# Minibinder design against a Larkinella HEPN domain-containing protein

Target sequence: MFESIRSYFRLNRLAKAIYEAQQNQYPTFVQAAQACHKLIRKTRKDYSIVKHQQDEVYWVVRAKSAKALAQEGHTIL

Starting binder: SRRRRIYQAIATVTEEIVAAVTAHGANGLFAAEDDNEPDPQEEVANAESDQEMVDALARLFSRMLRRHPEKVPGEVKALIREFFRLKAQL

Structure prediction before any mutation:
């Protein structure tokens, strides 16, 4: 009875996470780790590295965004 | 049953809230503002029963009204008020 509502909030949350991920893409883990470290120091906020489940792409995103991406099958490193 | 009808009414009004928020371009009001808060959207997305869903939605809507009262359109406030009237009948 609430399935469309559940889907809406799952997708709304995911869309925000994907948008953030696309702004912080890196082709290697080392580049992502360097960027992540700099962002944590600069902002004093939690960041995580997420590996795309299929592509050789590394995302640097806020921790809540990383959780949303992981629920869709991507890997938090 | 009476309880099932109330859940259906709550689902209908919640769809209206989502549509109204979307029409105002205000979907960001559903999200947590900082890392120290649980994300209320996650609780709604992961709710497994009708009662869990209603309770998660109640927390989400209460937060919106508490943190962003000036940003919540009057139409949305009216619909949230109706949500809570229906919830109280459970």
């Amino acid at each position: 009875m609430f399935e469309s509502i559940r889907s809406y909030f799952r997708l709304n949350r995911l869309a925000k996470a994907i948008y953030e991920a696309q702004q912080n893409q890196y082709p290697t883990f080392v580049q992502a780790a360097q960027a992540c470290h700099k962002l944590i120091r600069k902002t004093r906020k939690d960041y995580s590295i997420v590996k795309h489940q299929q592509d050789e792409v590394y995302w640097v995103v806020r921790a809540k965004s990383a959780k949303a991406l992981a629920q869709e099958g991507h890997t938090i490193l | 049953s009476r309880r099932r009808r109330i859940y259906q009414a709550i689902a209908t009004v919640t769809e209206e809230i989502v549509a109204a928020v979307t029409a105002h371009g205000a979907n960001g009001l559903f999200a947590a503002e900082d890392d120290n808060e649980p994300d209320p959207q996650e609780e709604v997305a992961n709710a497994e029963s009708d009662q869990e869903m209603v309770d998660a939605l109640a927390r989400l809507f209460s937060r919106m009204l508490r943190r962003h009262p000036e940003k919540v359109p009057g139409e949305v406030k009216a619909l949230i008020r109706e949500f809570f009237r229906l919830k109280a009948q459970l």

All structures and outcomes here were computed, not measured in the lab.

## The binder's long loop and first helix

Step 1 combined N27H, F30Y, D39L and M53A, which are likely to be very detrimental to binding relative to the starting design. In the binder's long loop, H27 only grazed target Y8, to which N27 had hydrogen-bonded, while Y30 kept the packing on target Y8 and F9. L39 still lay against target K64 but had no charge to continue the salt bridge with target R13. In the third helix, the short A53 reached target F2 but no longer R6. Binder Q41 also lost its hydrogen bond to target N12. Any of these losses could have mattered, and the starting design remained the parent.

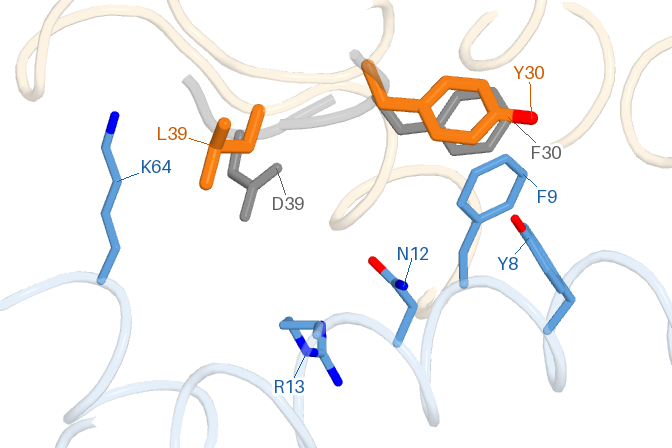
F30Y and D39L near target Y8, F9, N12, R13 and K64, with old side chains in gray, new ones in orange and target residues in blue. Throughout, dashed lines are the polar contacts of just the one model drawn; a bond that most other predictions lack is treated as absent in the text.

Step 2 made I6T, E15N, V18L and S49T, which together pushed predicted binding neither up nor down. Binder positions 6 and 49 had no lasting contact with the target before or after. In the first helix, N15 kept the packing on target I5 but gave up the hydrogen bond to S4, while the longer L18 added target I5 to its contacts with Y8 and F9. Binder E42 lost its salt bridge to target R13. Gains and losses may have cancelled, and none of the mutations was kept.

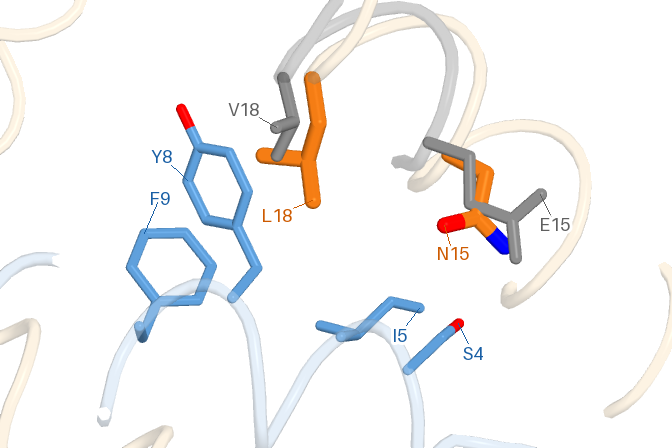
V18L and E15N beside target S4, I5, Y8 and F9.

With E15R alone, in step 3, modelled binding stayed about where it was. The arginine still packed on target I5 and traded the hydrogen bond to target S4 for one to the backbone of M1. Reversing the charge had so little effect that an acid appears unnecessary here. The parent was unchanged.

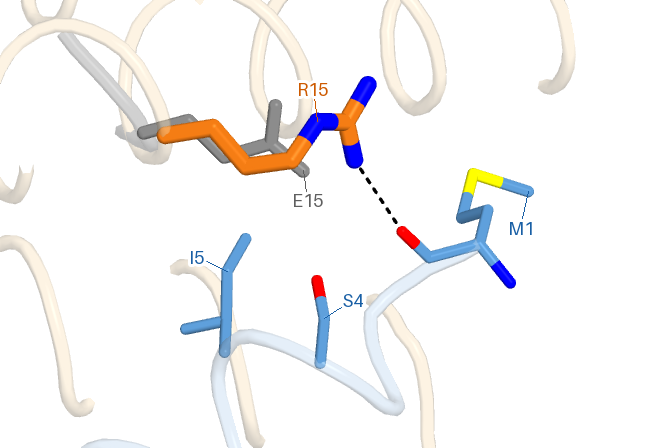
E15R with target M1, S4 and I5.

For step 4, with Y7M, V18L, D35Q and D39W, the predicted direction of binding was downward. Binder M7 covered target M1 and F2 as the tyrosine had, and L18 again reached target I5. In the loop, Q35 replaced the salt bridge to target R62 with a hydrogen bond and gained a backbone hydrogen bond to K64. W39 lost the salt bridge to target R13 and hardly met K64, and the bond between binder Q41 and target N12 disappeared again. Removing two acids that faced basic target residues is a plausible cause. The set was dropped.

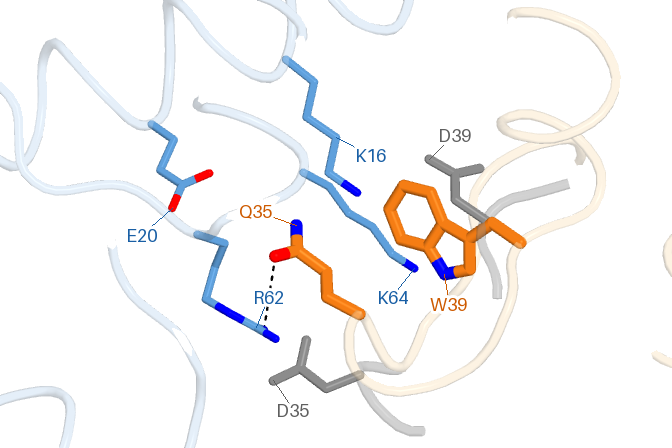
D35Q and D39W with target K16, E20, R62 and K64, the old binder laid onto the new pose.

Step 5 brought in E15D, V18I, N27P and G28D, a set likely to benefit binding relative to the parent. Binder D15 packed on target I5 without bonding to S4, and I18 kept the contacts with target Y8 and F9. P27 exchanged the hydrogen bond to target Y8 for a backbone one to N12, while D28 made no consistent contact at this stage. Elsewhere, binder E42 gained a hydrogen bond to target Q71, L57 shifted from target F2 to F9, and D39 lost its salt bridge to target R13. Adding a proline and removing a glycine may have stiffened the loop, although no single mutation can be credited. This design became the parent.

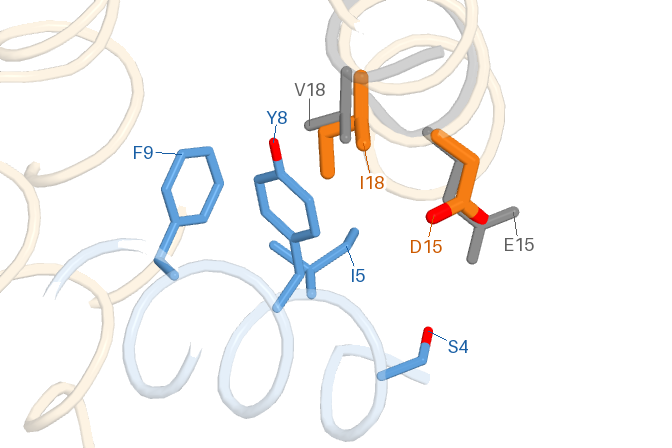
V18I and E15D against target S4, I5, Y8 and F9.

Step 6, A11E, left predicted binding essentially unmoved. The alanine in the binder's first helix had packed on target M1 and F2. The glutamate packed on F2 and I5 instead and hydrogen-bonded to the F2 backbone. The position seems to have room for a longer, charged side chain, but the mutation was not kept.

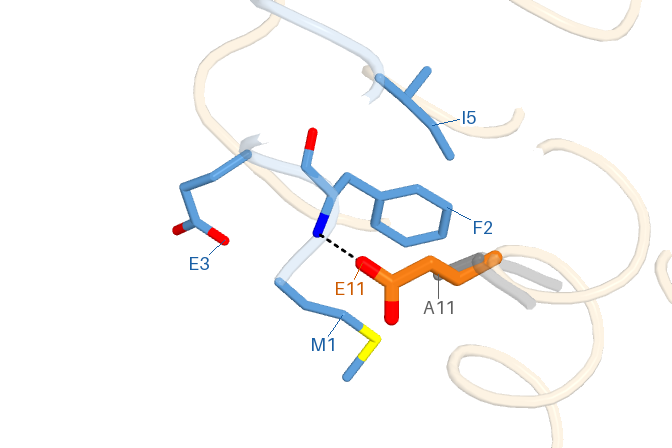
A11E next to target M1, F2, E3 and I5.

## Around the binder's second and third helices

When D39W was made alone in step 7, computed binding got much worse. In this parent, D39 only brushed target R13 and K64, whereas the tryptophan packed on K64. Nearby, binder D34 lost its backbone hydrogen bond to target K64 and Q41 lost its bond to target N12. A bulky, uncharged ring probably fits this basic patch poorly and disturbs its neighbours, so even a lightly touching aspartate can matter. D39 stayed.

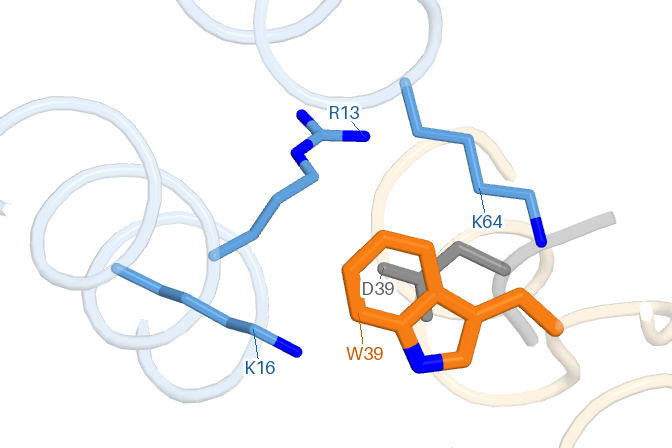
D39W among target R13, K16 and K64.

Step 8 joined A11W, D35E, V44Y and M53I, and the predicted trend in binding was steeply downward. No reliable bound arrangement emerged, so the new contacts are unknown. In the parent, binder A11, V44 and M53 had packed on target M1, F2, R6 and F9 between them, and D35 had paired with target R62. Large aromatic rings in place of the small A11 and V44 may have overfilled the interface, but that is conjecture. The set was discarded.

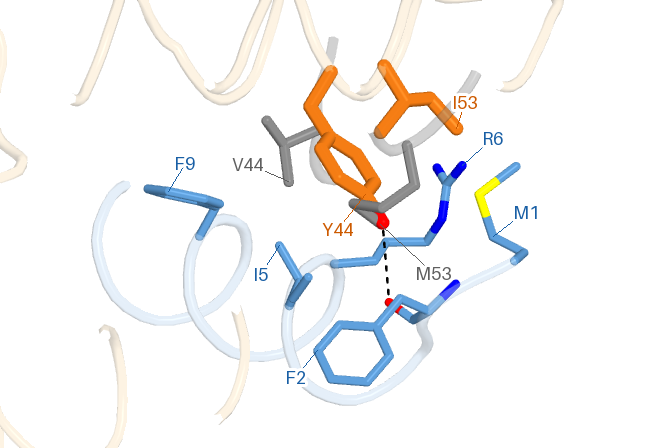
V44Y and M53I with target M1, F2, I5, R6 and F9.

Step 9, P40L, is expected to be beneficial for binding compared with the parent. Neither proline nor leucine, at the start of the binder's second helix, held a contact with the target. The gains lay nearby: binder A31 packed on target K16, D35 made a backbone hydrogen bond to target K64, and D39 packed on target R13. Replacing the proline may have let the preceding loop settle closer to the target. L40 was carried forward in the new parent.

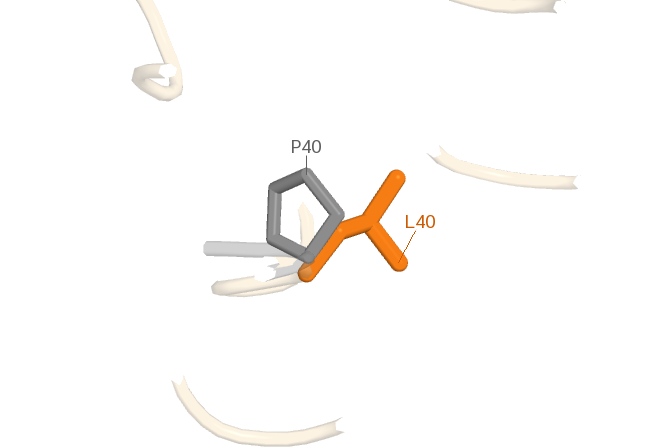
P40L, with no target residue close enough to be drawn.

In step 10, L57F pushed modelled binding sharply down. The leucine in the binder's third helix had packed on target F9, and the phenylalanine touched both F9 and I5. However, binder Y7 lost target F2, A11 lost target M1, and P27 lost its backbone hydrogen bond to target N12. The larger ring may have wedged the partners out of register despite its added contact. L57 was retained.

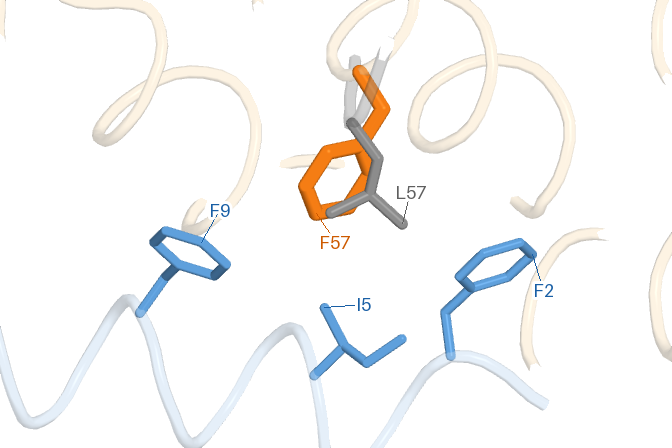
L57F facing target F2, I5 and F9.

## The faces opposite target F2, Y8 and F9

With I18L, F30M, A31H and E37I in step 11, predicted binding became far weaker. Each new binder residue kept its predecessor's contacts: L18 and M30 on target Y8 and F9, H31 on target K16, and the I37 backbone with target K64. L18 also reached target I5. These contacts do not explain the drop, but binder P27 and D35 lost their backbone hydrogen bonds and D39 no longer packed on target R13, suggesting a shifted loop. The parent stood.

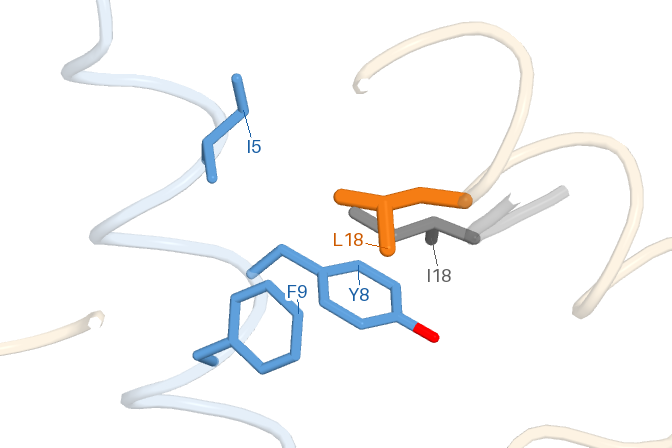
I18L beside target I5, Y8 and F9.

Step 12 made Y7E, I18M, A47Q and M53Y, and expected binding headed far downward. The complex could not be modelled with confidence. In the parent, binder Y7 and M53 had both packed on target F2, I18 had rested on target Y8 and F9, and the A47 backbone had bonded to target R6. Putting a charge and a rigid ring around F2 may have spoiled that nonpolar site, though the mutations cannot be separated. None was kept.

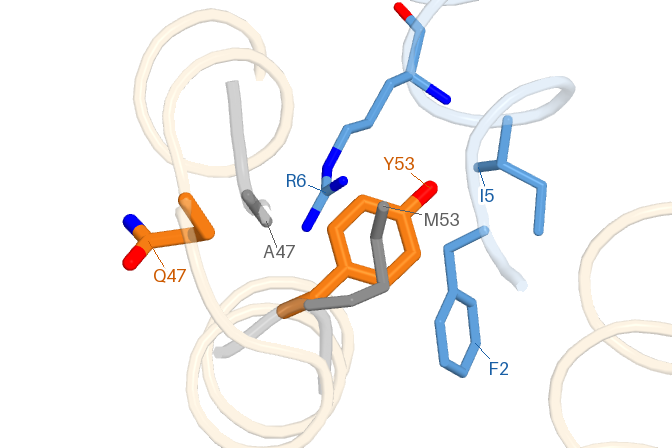
M53Y and A47Q near target F2, I5 and R6.

Step 13, T22S, is likely neutral for binding relative to the parent. Both side chains, in the binder's first helix, only skimmed target Y8, so the missing methyl group probably contributed little. T22 stayed.

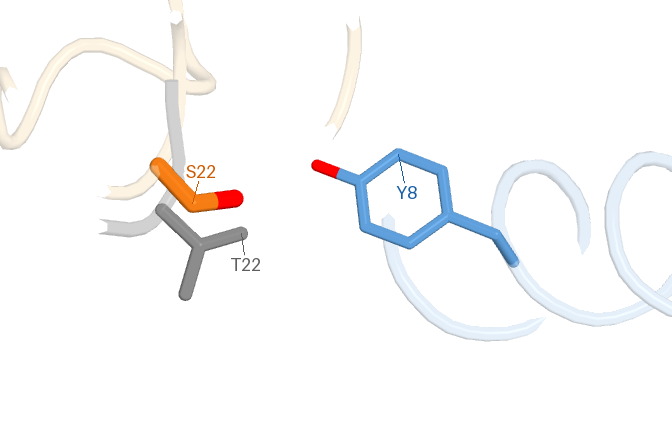
T22S next to target Y8.

Step 14 repeated A11E, now on the parent carrying L40, and it moved computed binding in neither direction. The glutamate again gave up target M1, packed on F2 and hydrogen-bonded to the F2 backbone. As before, the new polar contact brought no net gain, and the alanine was retained.

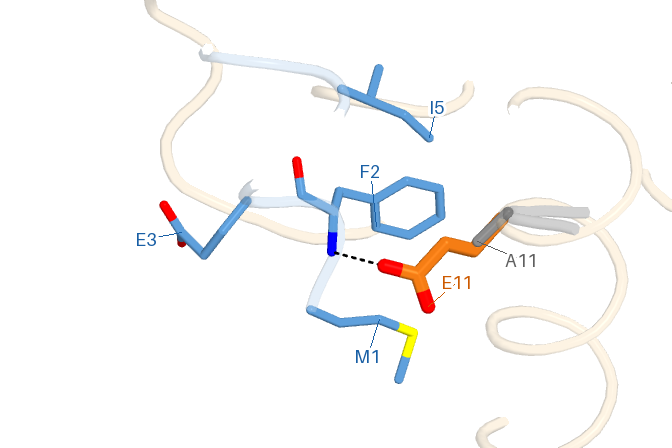
A11E with target M1, F2, E3 and I5.

## The binder's loop and its flanking contacts

Under F30Y, A32S, D39M and M53Q, in step 15, predicted binding got considerably worse. Binder Y30 kept the packing on target Y8 and F9, while S32 lost the alanine's faint contact with target K16 and K64. M39 packed on target R13 and K64 but could not form the salt bridge that D39 made with R13 in this parent. Q53 kept target F2 and R6 and added a hydrogen bond to R6. Binder P27 and A31 let go of target N12 and K16, respectively. The result fits the other replacements of D39 without isolating that mutation, and the set was dropped.

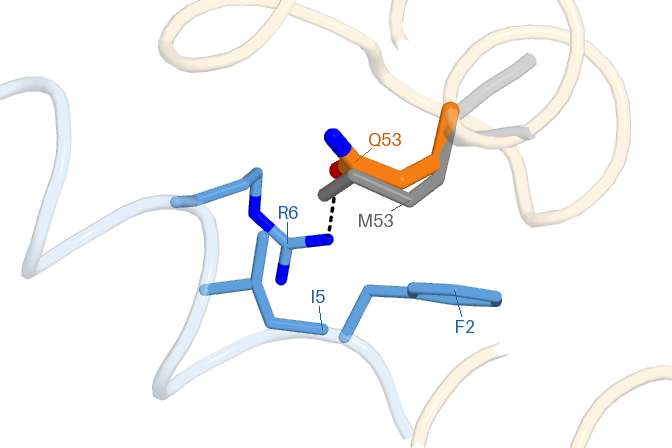
M53Q against target F2, I5 and R6.

For step 16, with P27A, D35E, Q41V and L60I, the computed direction of binding was strongly downward. Binder A27 lost the backbone hydrogen bond to target N12 and just grazed Y8. V41 still packed on target F9 and R13, but its nonpolar side chain could not bond to N12. E35 kept the salt bridge to target R62 without the backbone bond to K64, and I60 stayed on target F9. Losing the bonds to N12 and K64 may have loosened the loop. The parent was kept.

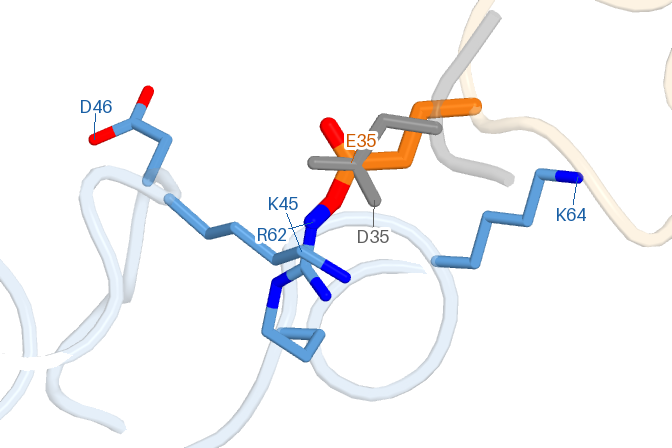
D35E with target K45, D46, R62 and K64.

## What the target favors

The best design was the one from step 9, carrying E15D, V18I, N27P, G28D and P40L. It had a confidently modelled interface and was predicted to bind better than the starting design.

Final binder: SRRRRIYQAIATVTDEIIAAVTAHGAPDLFAAEDDNEPDLQEEVANAESDQEMVDALARLFSRMLRRHPEKVPGEVKALIREFFRLKAQL

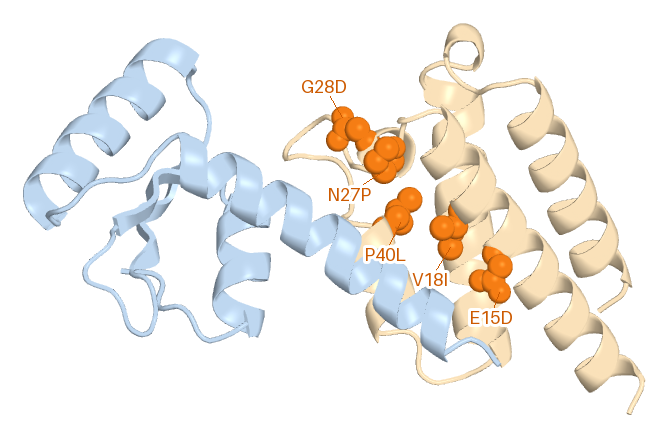
The final complex, with the target in pale blue, the binder in pale orange and the side chains that differ from the start as orange spheres.

The predictions favor a close-fitting, largely nonpolar surface against the target's N-terminal residues. Binder Y7, I10, A11 and M53 surrounded target F2, while I18 and F30 covered target Y8 and F9. Binder V44, L57 and L60 also packed on F9. Extra bulk was disfavored at position 57, and every design that replaced M53 or F30 fared far worse, though always with other mutations present.

Against the target's basic residues, the predictions favor acids. In the final model, binder D28 paired with target K16, D35 with R62, D39 with R13, and E42 with R13 and K67. Every design with a larger, uncharged residue at position 39 lost ground.

Loop shape also appears to count. The favored design had P27 and Q41 hydrogen-bonded to target N12, the backbone of binder residues 34, 35 and 37 bonded to target K64, and leucine in place of proline at position 40. Binder positions 11, 15 and 22 tolerated the single mutations tried there. The predictions argue most clearly against bulky replacements at positions 39 and 57, which added a local contact while hydrogen bonds to target N12 or K64 were lost.